# Mutations in a helical minibinder against ribosomal protein S9

The surface covered by the binder was a mostly helical patch of 30S ribosomal protein S9 from a Candidatus Aenigmatarchaeota archaeon, with nonpolar side chains bordered by charged ones. All structures and binding outcomes described here were predicted computationally, and none was measured in an assay.

Target sequence: MASEIFVGKRRLAVSRVKLTPGNKRIVLNDKLLEAYPKTIQLKIQEPLIVIGEDGFDIRINAAGGGIISQAEAAAQGIARAIVSLKGDEAKKAFLDYDRALLVQDPRRAEPHKPSRSKKGARRHKQRSKR

Starting binder, 68 residues: DDDERRRRYYRIIERFYRILEEDDDDDEEAYRHFFRIARRIFRRMPDFRGAVELSDEELRAFIRRLLQ

The predicted pose of the binder on its target:
């Protein structure tokens, strides 16, 4: 089963996270996590520490916001990925520890998003006449 | 389960502390982040609520003894 991408968001930052079986090799934007300030390292490792699991390789692509927000978004993506793999026990552990690891921050500051559609949408028009 | 929650909390504090003390222990921002996490956890553990009121220096010493 190929790894699925899980998304985390914090303010303007968006992180896309893949977990695969491995040995705690974590890469953020093509750099090893060890190359970042310790604070960033701790924020990204937080969900792994909470569940006590480190048998994953993790690849993270983050954009938007500052590096602190990107790390927080990455932690959310990691926590969501772990819940998908491990189910309700992991979900309960994260909610007990810090709800922000699973709940998306509604305070995104983007005032307007491109429609995915001109298209899909209003299906209407462009759809087959059905 | 209170016992499982208590063990998880203790493990979390221990893992963070080990990362900070074994690799690079000069990063004040990283320690400040850890102390925020530790206080959040201690607030939920009745026997340790007094630790929440400690200064960062006192809290670091408390955690060091706790994990010794």
């Amino acid at each position: 089963m190929a790894s699925e991408i899980f998304v985390g968001k914090r303010r303007l930052a968006v992180s896309r996270v893949k977990l695969t079986p491995g040995n705690k090799r974590i890469v953020l934007n093509d750099k090893l996590l060890e190359a970042y300030p310790k604070t960033i390292q701790l924020k990204i490792q937080e969900p792994l520490i909470v569940i006590g699991e480190d048998g994953f390789d993790i690849r993270i692509n983050a954009a938007g916001g500052g590096i602190i927000s990107q790390a927080e978004a990455a932690a959310q993506g990691i926590a969501r990925a772990i819940v998908s793999l491990k189910g309700d026990e992991a979900k309960k552990a994260f909610l007990d520890y810090d709800r922000a690891l699973l709940v998306q921050d509604p305070r995104r500051a983007e005032p307007h998003k491109p429609s995915r559609s001109k298209k899909g949408a209003r299906r209407h028009k462009q759809r087959s006449k059905r | 389960d209170d016992d499982e929650r208590r063990r998880r909390y203790y493990r979390i504090i221990e893992r963070f502390y080990r990362i900070l003390e074994e690799d690079d222990d000069d990063d004040e921002e990283a320690y400040r982040h850890f102390f925020r996490i530790a206080r959040r956890i201690f607030r939920r553990m009745p026997d340790f609520r007094g630790a929440v009121e400690l200064s960062d220096e006192e809290l670091r010493a408390f955690i060091r003894r706790l994990l010794q």

Target Leu42, Ile49, Val50, Ala93 and Tyr97 formed the nonpolar part of the patch. Around them lay target Lys38, Thr39, Lys43, Glu46, Asp96 and Asp98. The binder met this surface with its first two helices and the loop between them. In each trial, a script mutated the incumbent, meaning the best binder so far, and the variant was compared with that incumbent.

## Trial 1: R15L

Binder Arg15, in helix 1, rested against target Ile49. Replacing it with leucine was predicted to weaken binding, and the starting design was kept. Leucine still touched Ile49, so the contacts did not explain the loss.

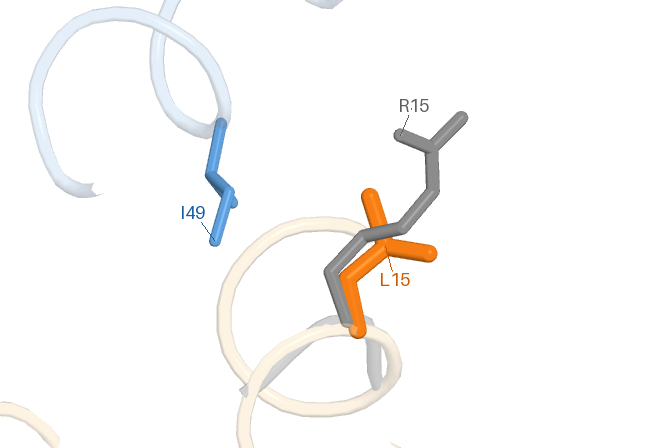
R15L beside target Ile49, with the old side chain in gray, the new one in orange and the target in blue. In every panel, a dashed line is a polar contact in that particular model; the text goes by what most predictions agree on, which may be fewer bonds.

## Trial 2: F16Y and A30M

Binder Phe16, in helix 1, lay against target Leu42, Glu46 and Ile49. Binder Ala30, in helix 2, touched target Lys38 and hydrogen-bonded through its backbone to target Thr39. With tyrosine and methionine in their places, predicted affinity fell. The tyrosine lost Glu46, while the methionine reached Leu42 but gave up the Thr39 bond. Either larger side chain may have disturbed the fit.

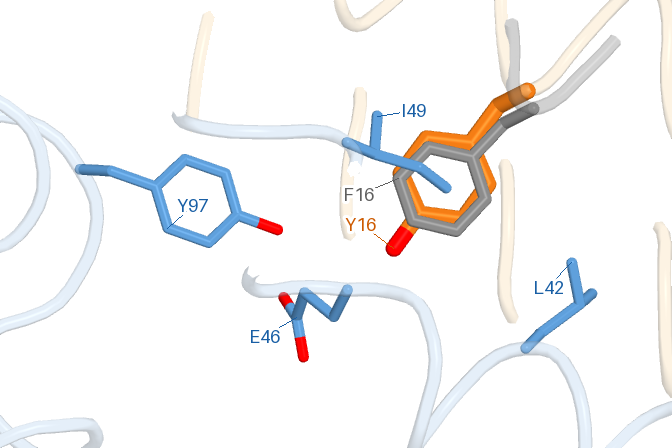
F16Y with target Leu42, Glu46, Ile49 and Tyr97.

## Trial 3: L20W and H33W

Tryptophan replaced both binder Leu20, which touched target Leu42 from helix 1, and binder His33, which touched target Leu42 and Lys43 from helix 2. The modelled interaction got weaker. Binder Trp33 added target Glu46 to its contacts, but Trp20 left Leu42 and only grazed target Lys38. Two bulky rings may have been too much around one leucine, although their effects were not separated.

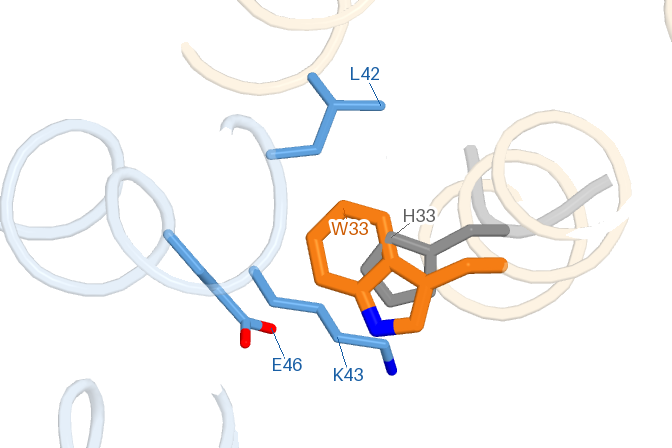
H33W with target Leu42, Lys43 and Glu46.

## Trial 4: R11W

Binder Arg11, in helix 1, hydrogen-bonded to the backbone of target Val50 and touched target Gly52. Tryptophan here lowered predicted affinity. Its ring lay against target Ile49 and Gly52 without making the backbone bond, which suggested that the added packing did not repay the lost polar contact.

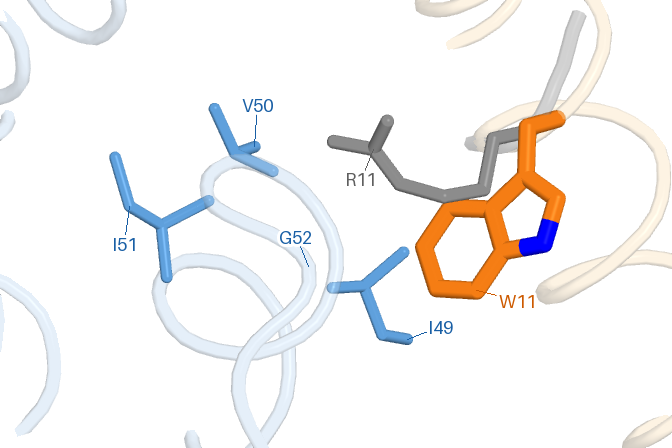
R11W with target Ile49, Val50, Ile51 and Gly52.

## Trial 5: I12W and F16R

In helix 1, binder Ile12 sat against target Ile49, Val50 and Tyr97, one turn from binder Phe16 on target Leu42, Glu46 and Ile49. Changing them to tryptophan and arginine was predicted to weaken binding. The binder shifted: the tryptophan met Leu42 and Ile49, the arginine hydrogen-bonded to target Gln41 and Gln45, and contacts with target Ala93 and Asp96 were lost. Extra bulk, a charge on nonpolar surface, or both probably displaced the helix.

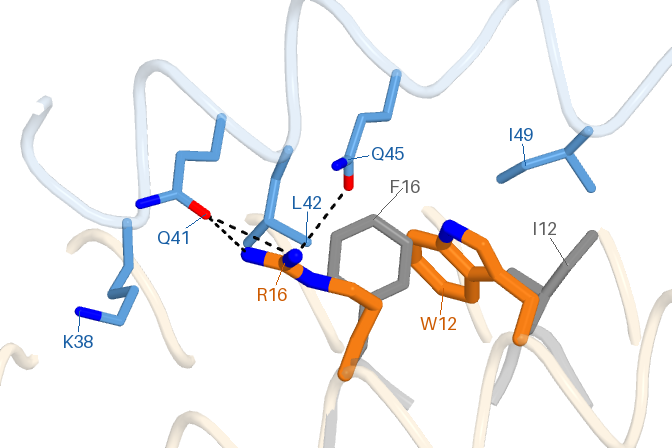
I12W and F16R, with the old binder laid onto the new pose, near target Lys38, Gln41, Leu42, Gln45 and Ile49.

## Trial 6: R8K

Binder Arg8, in helix 1, touched target Ala93 and formed a salt bridge with target Asp96. Predicted affinity fell when it became lysine. The new side chain held no stable contact with the target, and binder Ile12 lost target Tyr97. Positive charge alone was apparently insufficient, perhaps because lysine lacks the reach and flat tip of arginine.

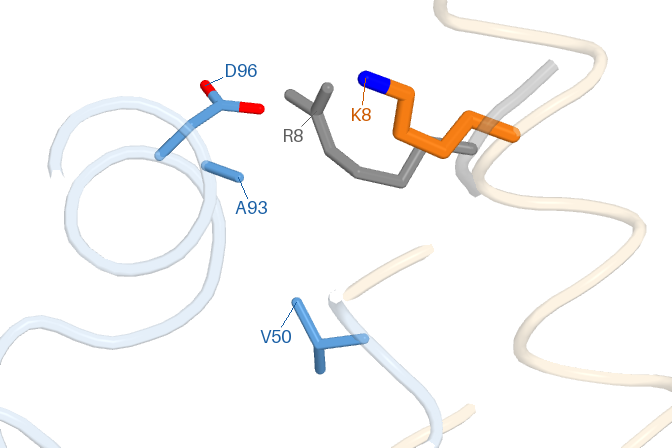
R8K with target Val50, Ala93 and Asp96.

## Trial 7: F34L and R44K

Both mutations lay in helix 2, where binder Phe34 made no lasting target contact and binder Arg44 hydrogen-bonded to the backbone of target Asp96 and Tyr97. Together they weakened the modelled interaction, leaving the starting design as the incumbent. The lysine bonded only to Asp96, and the leucine stayed off the target. The lost bond or altered packing within the binder could have been responsible.

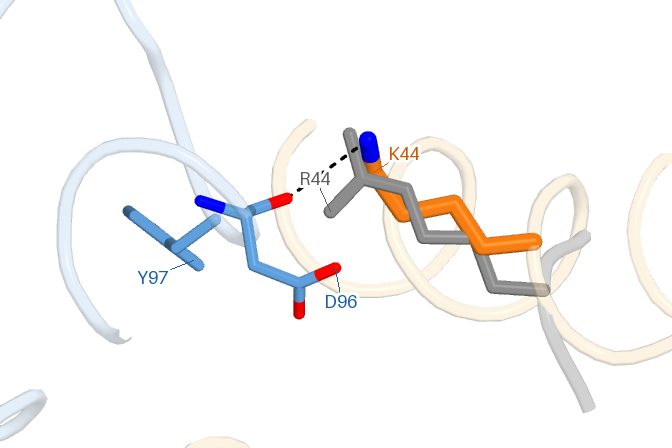
R44K with target Asp96 and Tyr97.

## Trial 8: R8F and H33F

Phenylalanine replaced binder Arg8, which had contacted target Ala93 and Asp96, and binder His33, which had contacted target Leu42 and Lys43. Predicted affinity rose, and this variant became the incumbent.

Binder Phe8 gave up the salt bridge and settled against target Val50, Ala93 and Tyr97, while Phe33 kept the histidine's partners. Contacts also moved along helix 1, with binder Ile19 gaining target Ile49 as binder Ile12 lost it. Better coverage of nonpolar surface was a plausible cause, but neither mutation was tested alone.

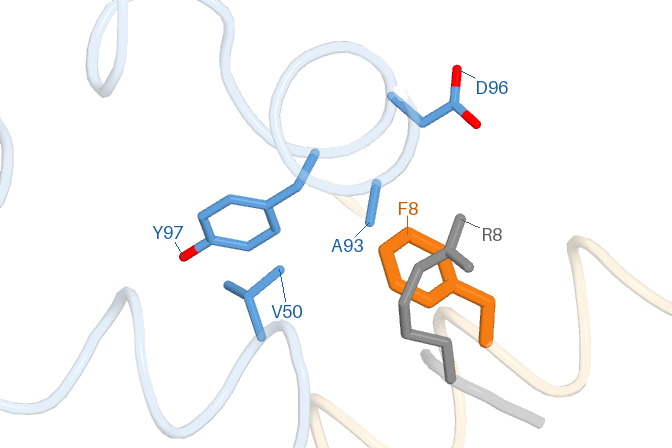
R8F with target Val50, Ala93, Asp96 and Tyr97.

## Trial 9: I41L

Binder Ile41, in helix 2, made only glancing contact with target Tyr97. The change to leucine was predicted to strengthen binding and was carried forward with R8F and H33F. Leucine packed against the tyrosine. Since the two side chains are isomers, the gain probably came from shape, with leucine's branch lying farther from the backbone.

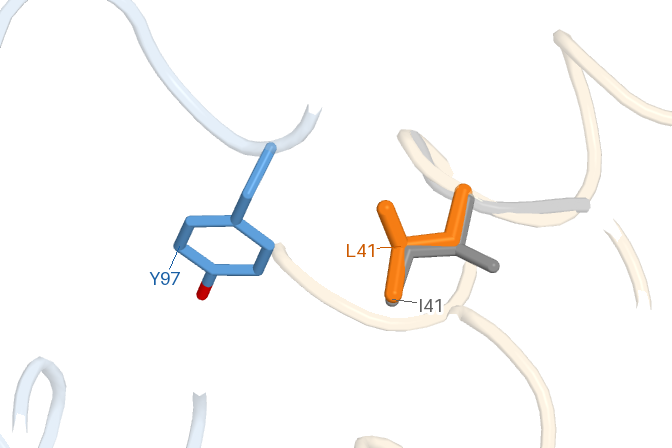
I41L beside target Tyr97.

## Trial 10: R5F and D23N

At opposite ends of helix 1, binder Arg5 brushed target Asp96 and binder Asp23 formed a salt bridge with target Lys38. With phenylalanine and asparagine substituted, the modelled interaction became weaker. The ring lay against Asp96, and the asparagine still touched Lys38 but could not pair with its charge. Each mutation removed a charge complementary to the target, so either could have contributed.

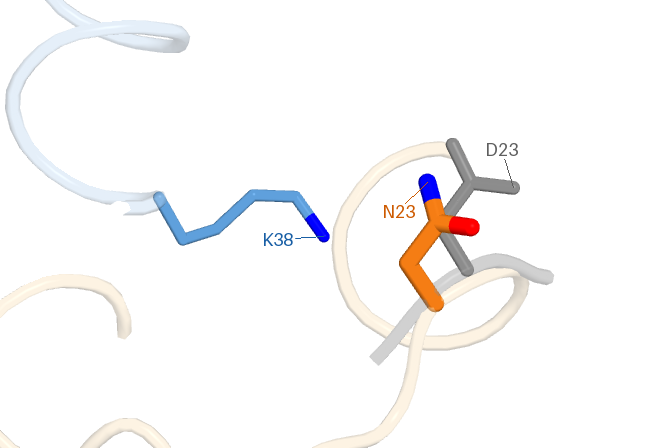
D23N beside target Lys38.

## Trial 11: R5Y

Binder Arg5, lightly touching target Asp96, was next changed to tyrosine alone. Predicted affinity fell. Tyrosine found no consistent partner, and binder Arg15 lost target Gly52. As in the preceding trial, an aromatic ring may have been a poor exchange for a positive charge near the aspartate.

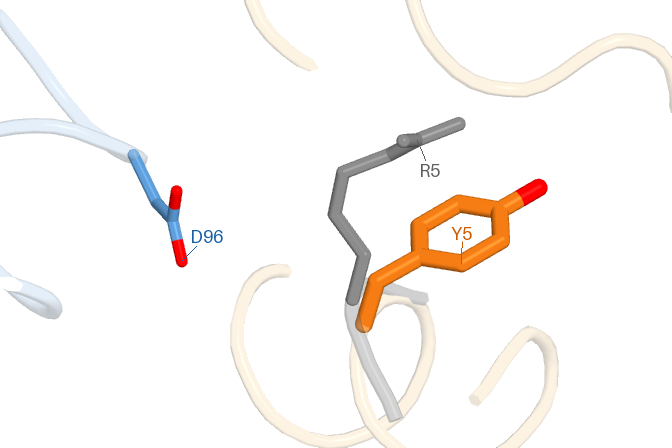
R5Y near target Asp96.

## Trial 12: E29L

Binder Glu29, early in helix 2, rested on target Thr39. Leucine left predicted affinity about the same, and the incumbent was retained. The new side chain only skimmed the threonine, suggesting that this peripheral contact contributed little.

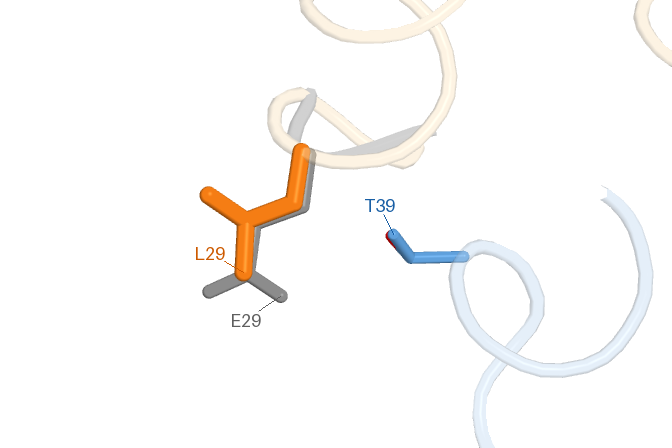
E29L beside target Thr39.

## Trial 13: R40I

Binder Arg40, in helix 2, hydrogen-bonded to target Tyr97 and formed a salt bridge with target Asp98. The modelled interaction was essentially unchanged by isoleucine, which was not adopted. The position lost its stable target contacts. Exposed polar pairs compete with water, which may explain why these were dispensable.

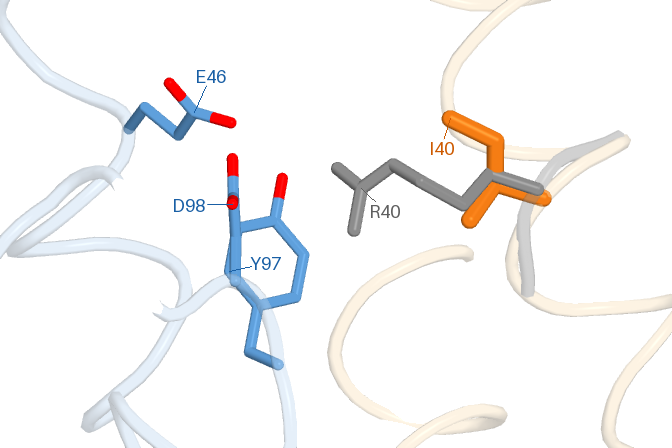
R40I with target Glu46, Tyr97 and Asp98.

## Trial 14: R15F

In the incumbent, binder Arg15 touched target Ile49 and Gly52 and hydrogen-bonded to the Ile49 backbone. Phenylalanine was predicted to weaken binding. It kept only the packing on Ile49, although binder Arg11 gained bonds to the backbone of target Ile49 and Val50. Taken with R15L, this suggested that a long, charged side chain suited the end of this target helix better than a nonpolar one.

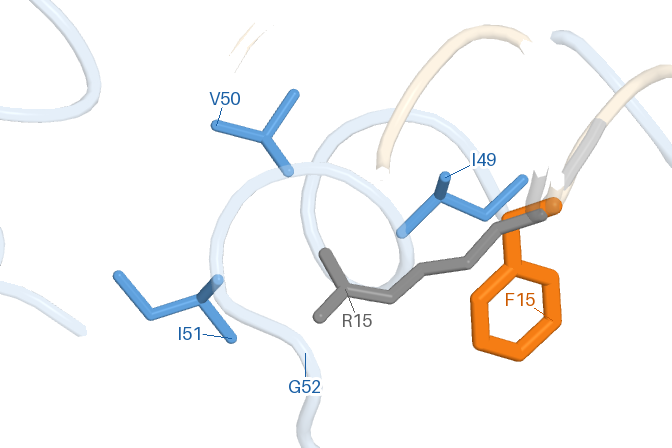
R15F with target Ile49, Val50, Ile51 and Gly52.

## Trial 15: F16L and I19R

Binder Phe16 spanned target Leu42, Glu46 and Ile49, and binder Ile19, a turn along helix 1, shared Leu42 and Ile49. When they became leucine and arginine, predicted affinity fell sharply. The new leucine reached only Ile49. The arginine kept Leu42 and hydrogen-bonded to target Gln41 and Gln45, but brought its charge close to target Lys38. Reduced nonpolar packing and repulsion may both have contributed.

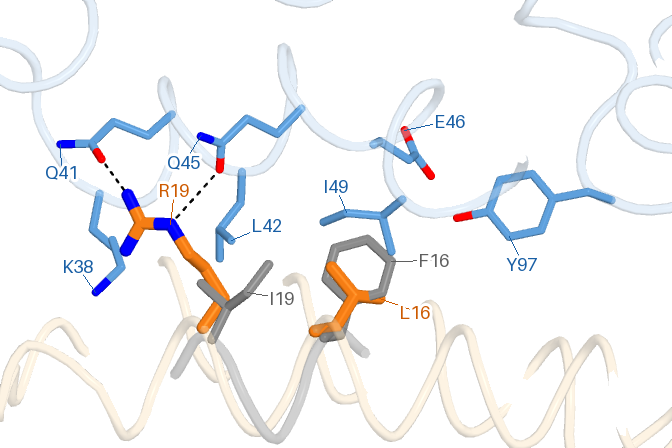
F16L and I19R with target Lys38, Gln41, Leu42, Gln45, Glu46, Ile49 and Tyr97.

## Trial 16: F16H and A61R

Histidine replaced binder Phe16 over target Leu42, Glu46 and Ile49, and arginine replaced binder Ala61, which lay off the interface in helix 4. The modelled interaction got much weaker. The histidine kept Leu42 and Ile49 but lost Glu46, and the arginine did not engage the target. A smaller, more polar ring in the middle of the interface was the likelier cause, though an effect of A61R could not be excluded.

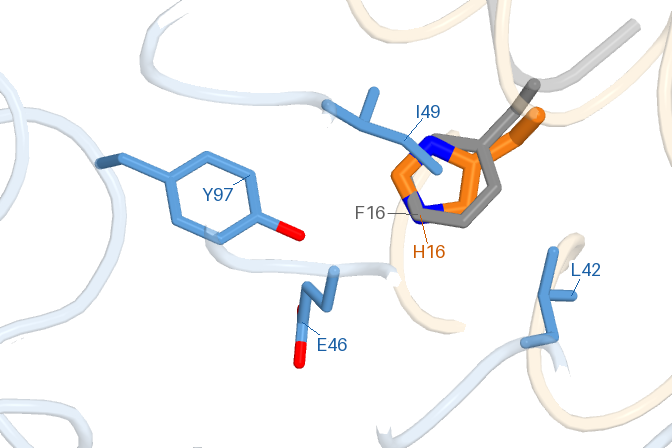
F16H with target Leu42, Glu46, Ile49 and Tyr97.

## Trial 17: E21Q

Binder Glu21, in helix 1, had no persistent contact with the target. Glutamine made no appreciable difference to predicted binding and was not kept. It also stayed clear of the target, consistent with a position where charge mattered little.

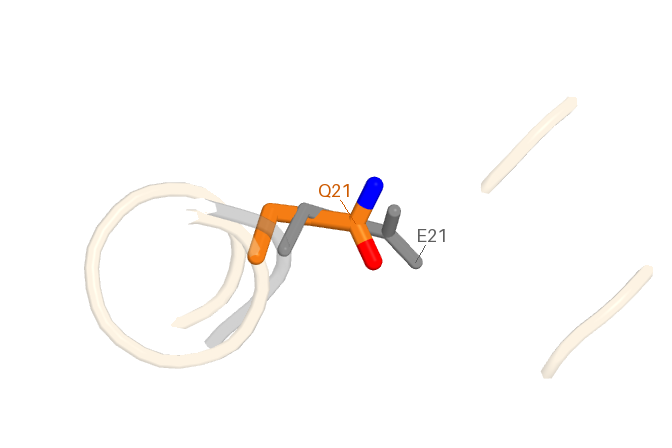
E21Q, with no target residue near enough to be drawn.

## Trial 18: A30F

Binder Ala30 sat against target Lys38, with its backbone hydrogen-bonded to target Thr39. Phenylalanine was predicted to weaken binding greatly. Both contacts disappeared, and the ring lay on target Leu42, which binder Leu20 no longer touched. Like methionine earlier, the large side chain probably kept the start of helix 2 from approaching the target closely.

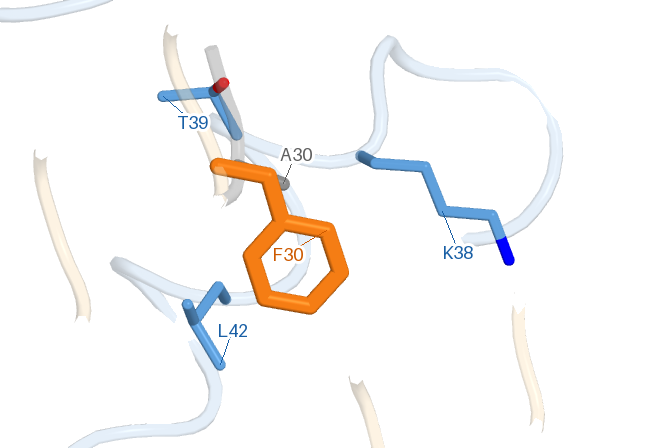
A30F with target Lys38, Thr39 and Leu42.

## Trial 19: A30S and V52A

Serine replaced binder Ala30 beside target Lys38 and Thr39, and alanine replaced binder Val52, a helix 3 residue outside the interface. Predicted affinity held about level, and the incumbent stood. Serine preserved the original contacts and added hydrogen bonding to Thr39, while binder Ala52 remained off the target. A small residue appeared to fit at position 30, although the extra bonding brought no evident gain in this pairing.

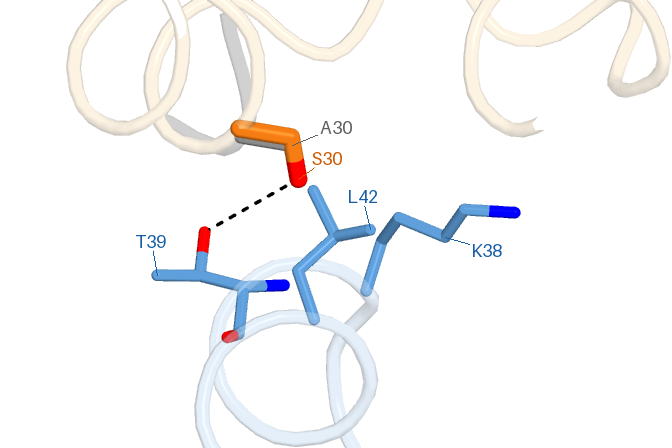
A30S with target Lys38, Thr39 and Leu42.

## The final design: R8F, H33F and I41L

The best design was the one from trial 9, and its predicted binding was far stronger than that of the starting binder. Its interface was modelled with confidence.

Final binder: DDDERRRFYYRIIERFYRILEEDDDDDEEAYRFFFRIARRLFRRMPDFRGAVELSDEELRAFIRRLLQ

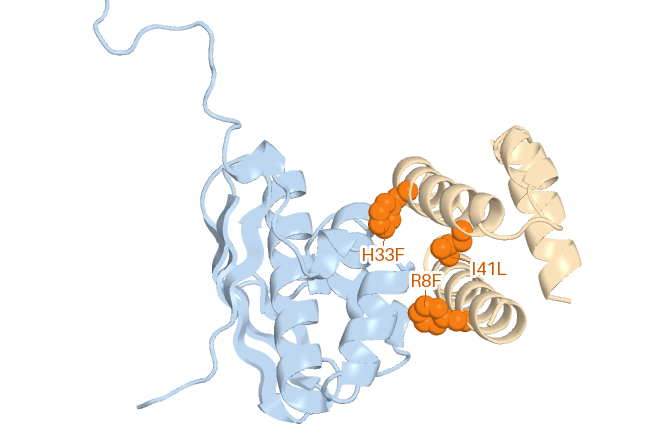
The final complex, with the target in pale blue, the binder in pale orange and the side chains changed by R8F, H33F and I41L as orange spheres.

The predictions favored a binder with a closely fitted nonpolar face. Binder Phe8 and Ile12 covered target Val50 and Tyr97, and binder Ile37 and Leu41 also met that tyrosine, with leucine preferred to isoleucine at position 41. Binder Phe16, Ile19, Leu20 and Phe33 surrounded target Leu42. The phenylalanines at positions 8 and 33 were supported only as a pair. Every variant lacking Phe16 had lower predicted affinity, though each carried a second mutation.

At the rim, the predictions favored arginine at binder positions 5, 11 and 15, near target Asp96 or the backbone around target Ile49 and Val50. Binder Asp23 and Arg44 also appeared worth keeping, on the weaker evidence of double mutations. Binder position 30 called for a small residue, alanine or serine, whereas positions 21, 29 and 40 tolerated the changes tried. The models argued against bulk at position 30, nonpolar replacements for the arginines at 5, 11 and 15, and, less directly, tryptophans or charged residues in the nonpolar center.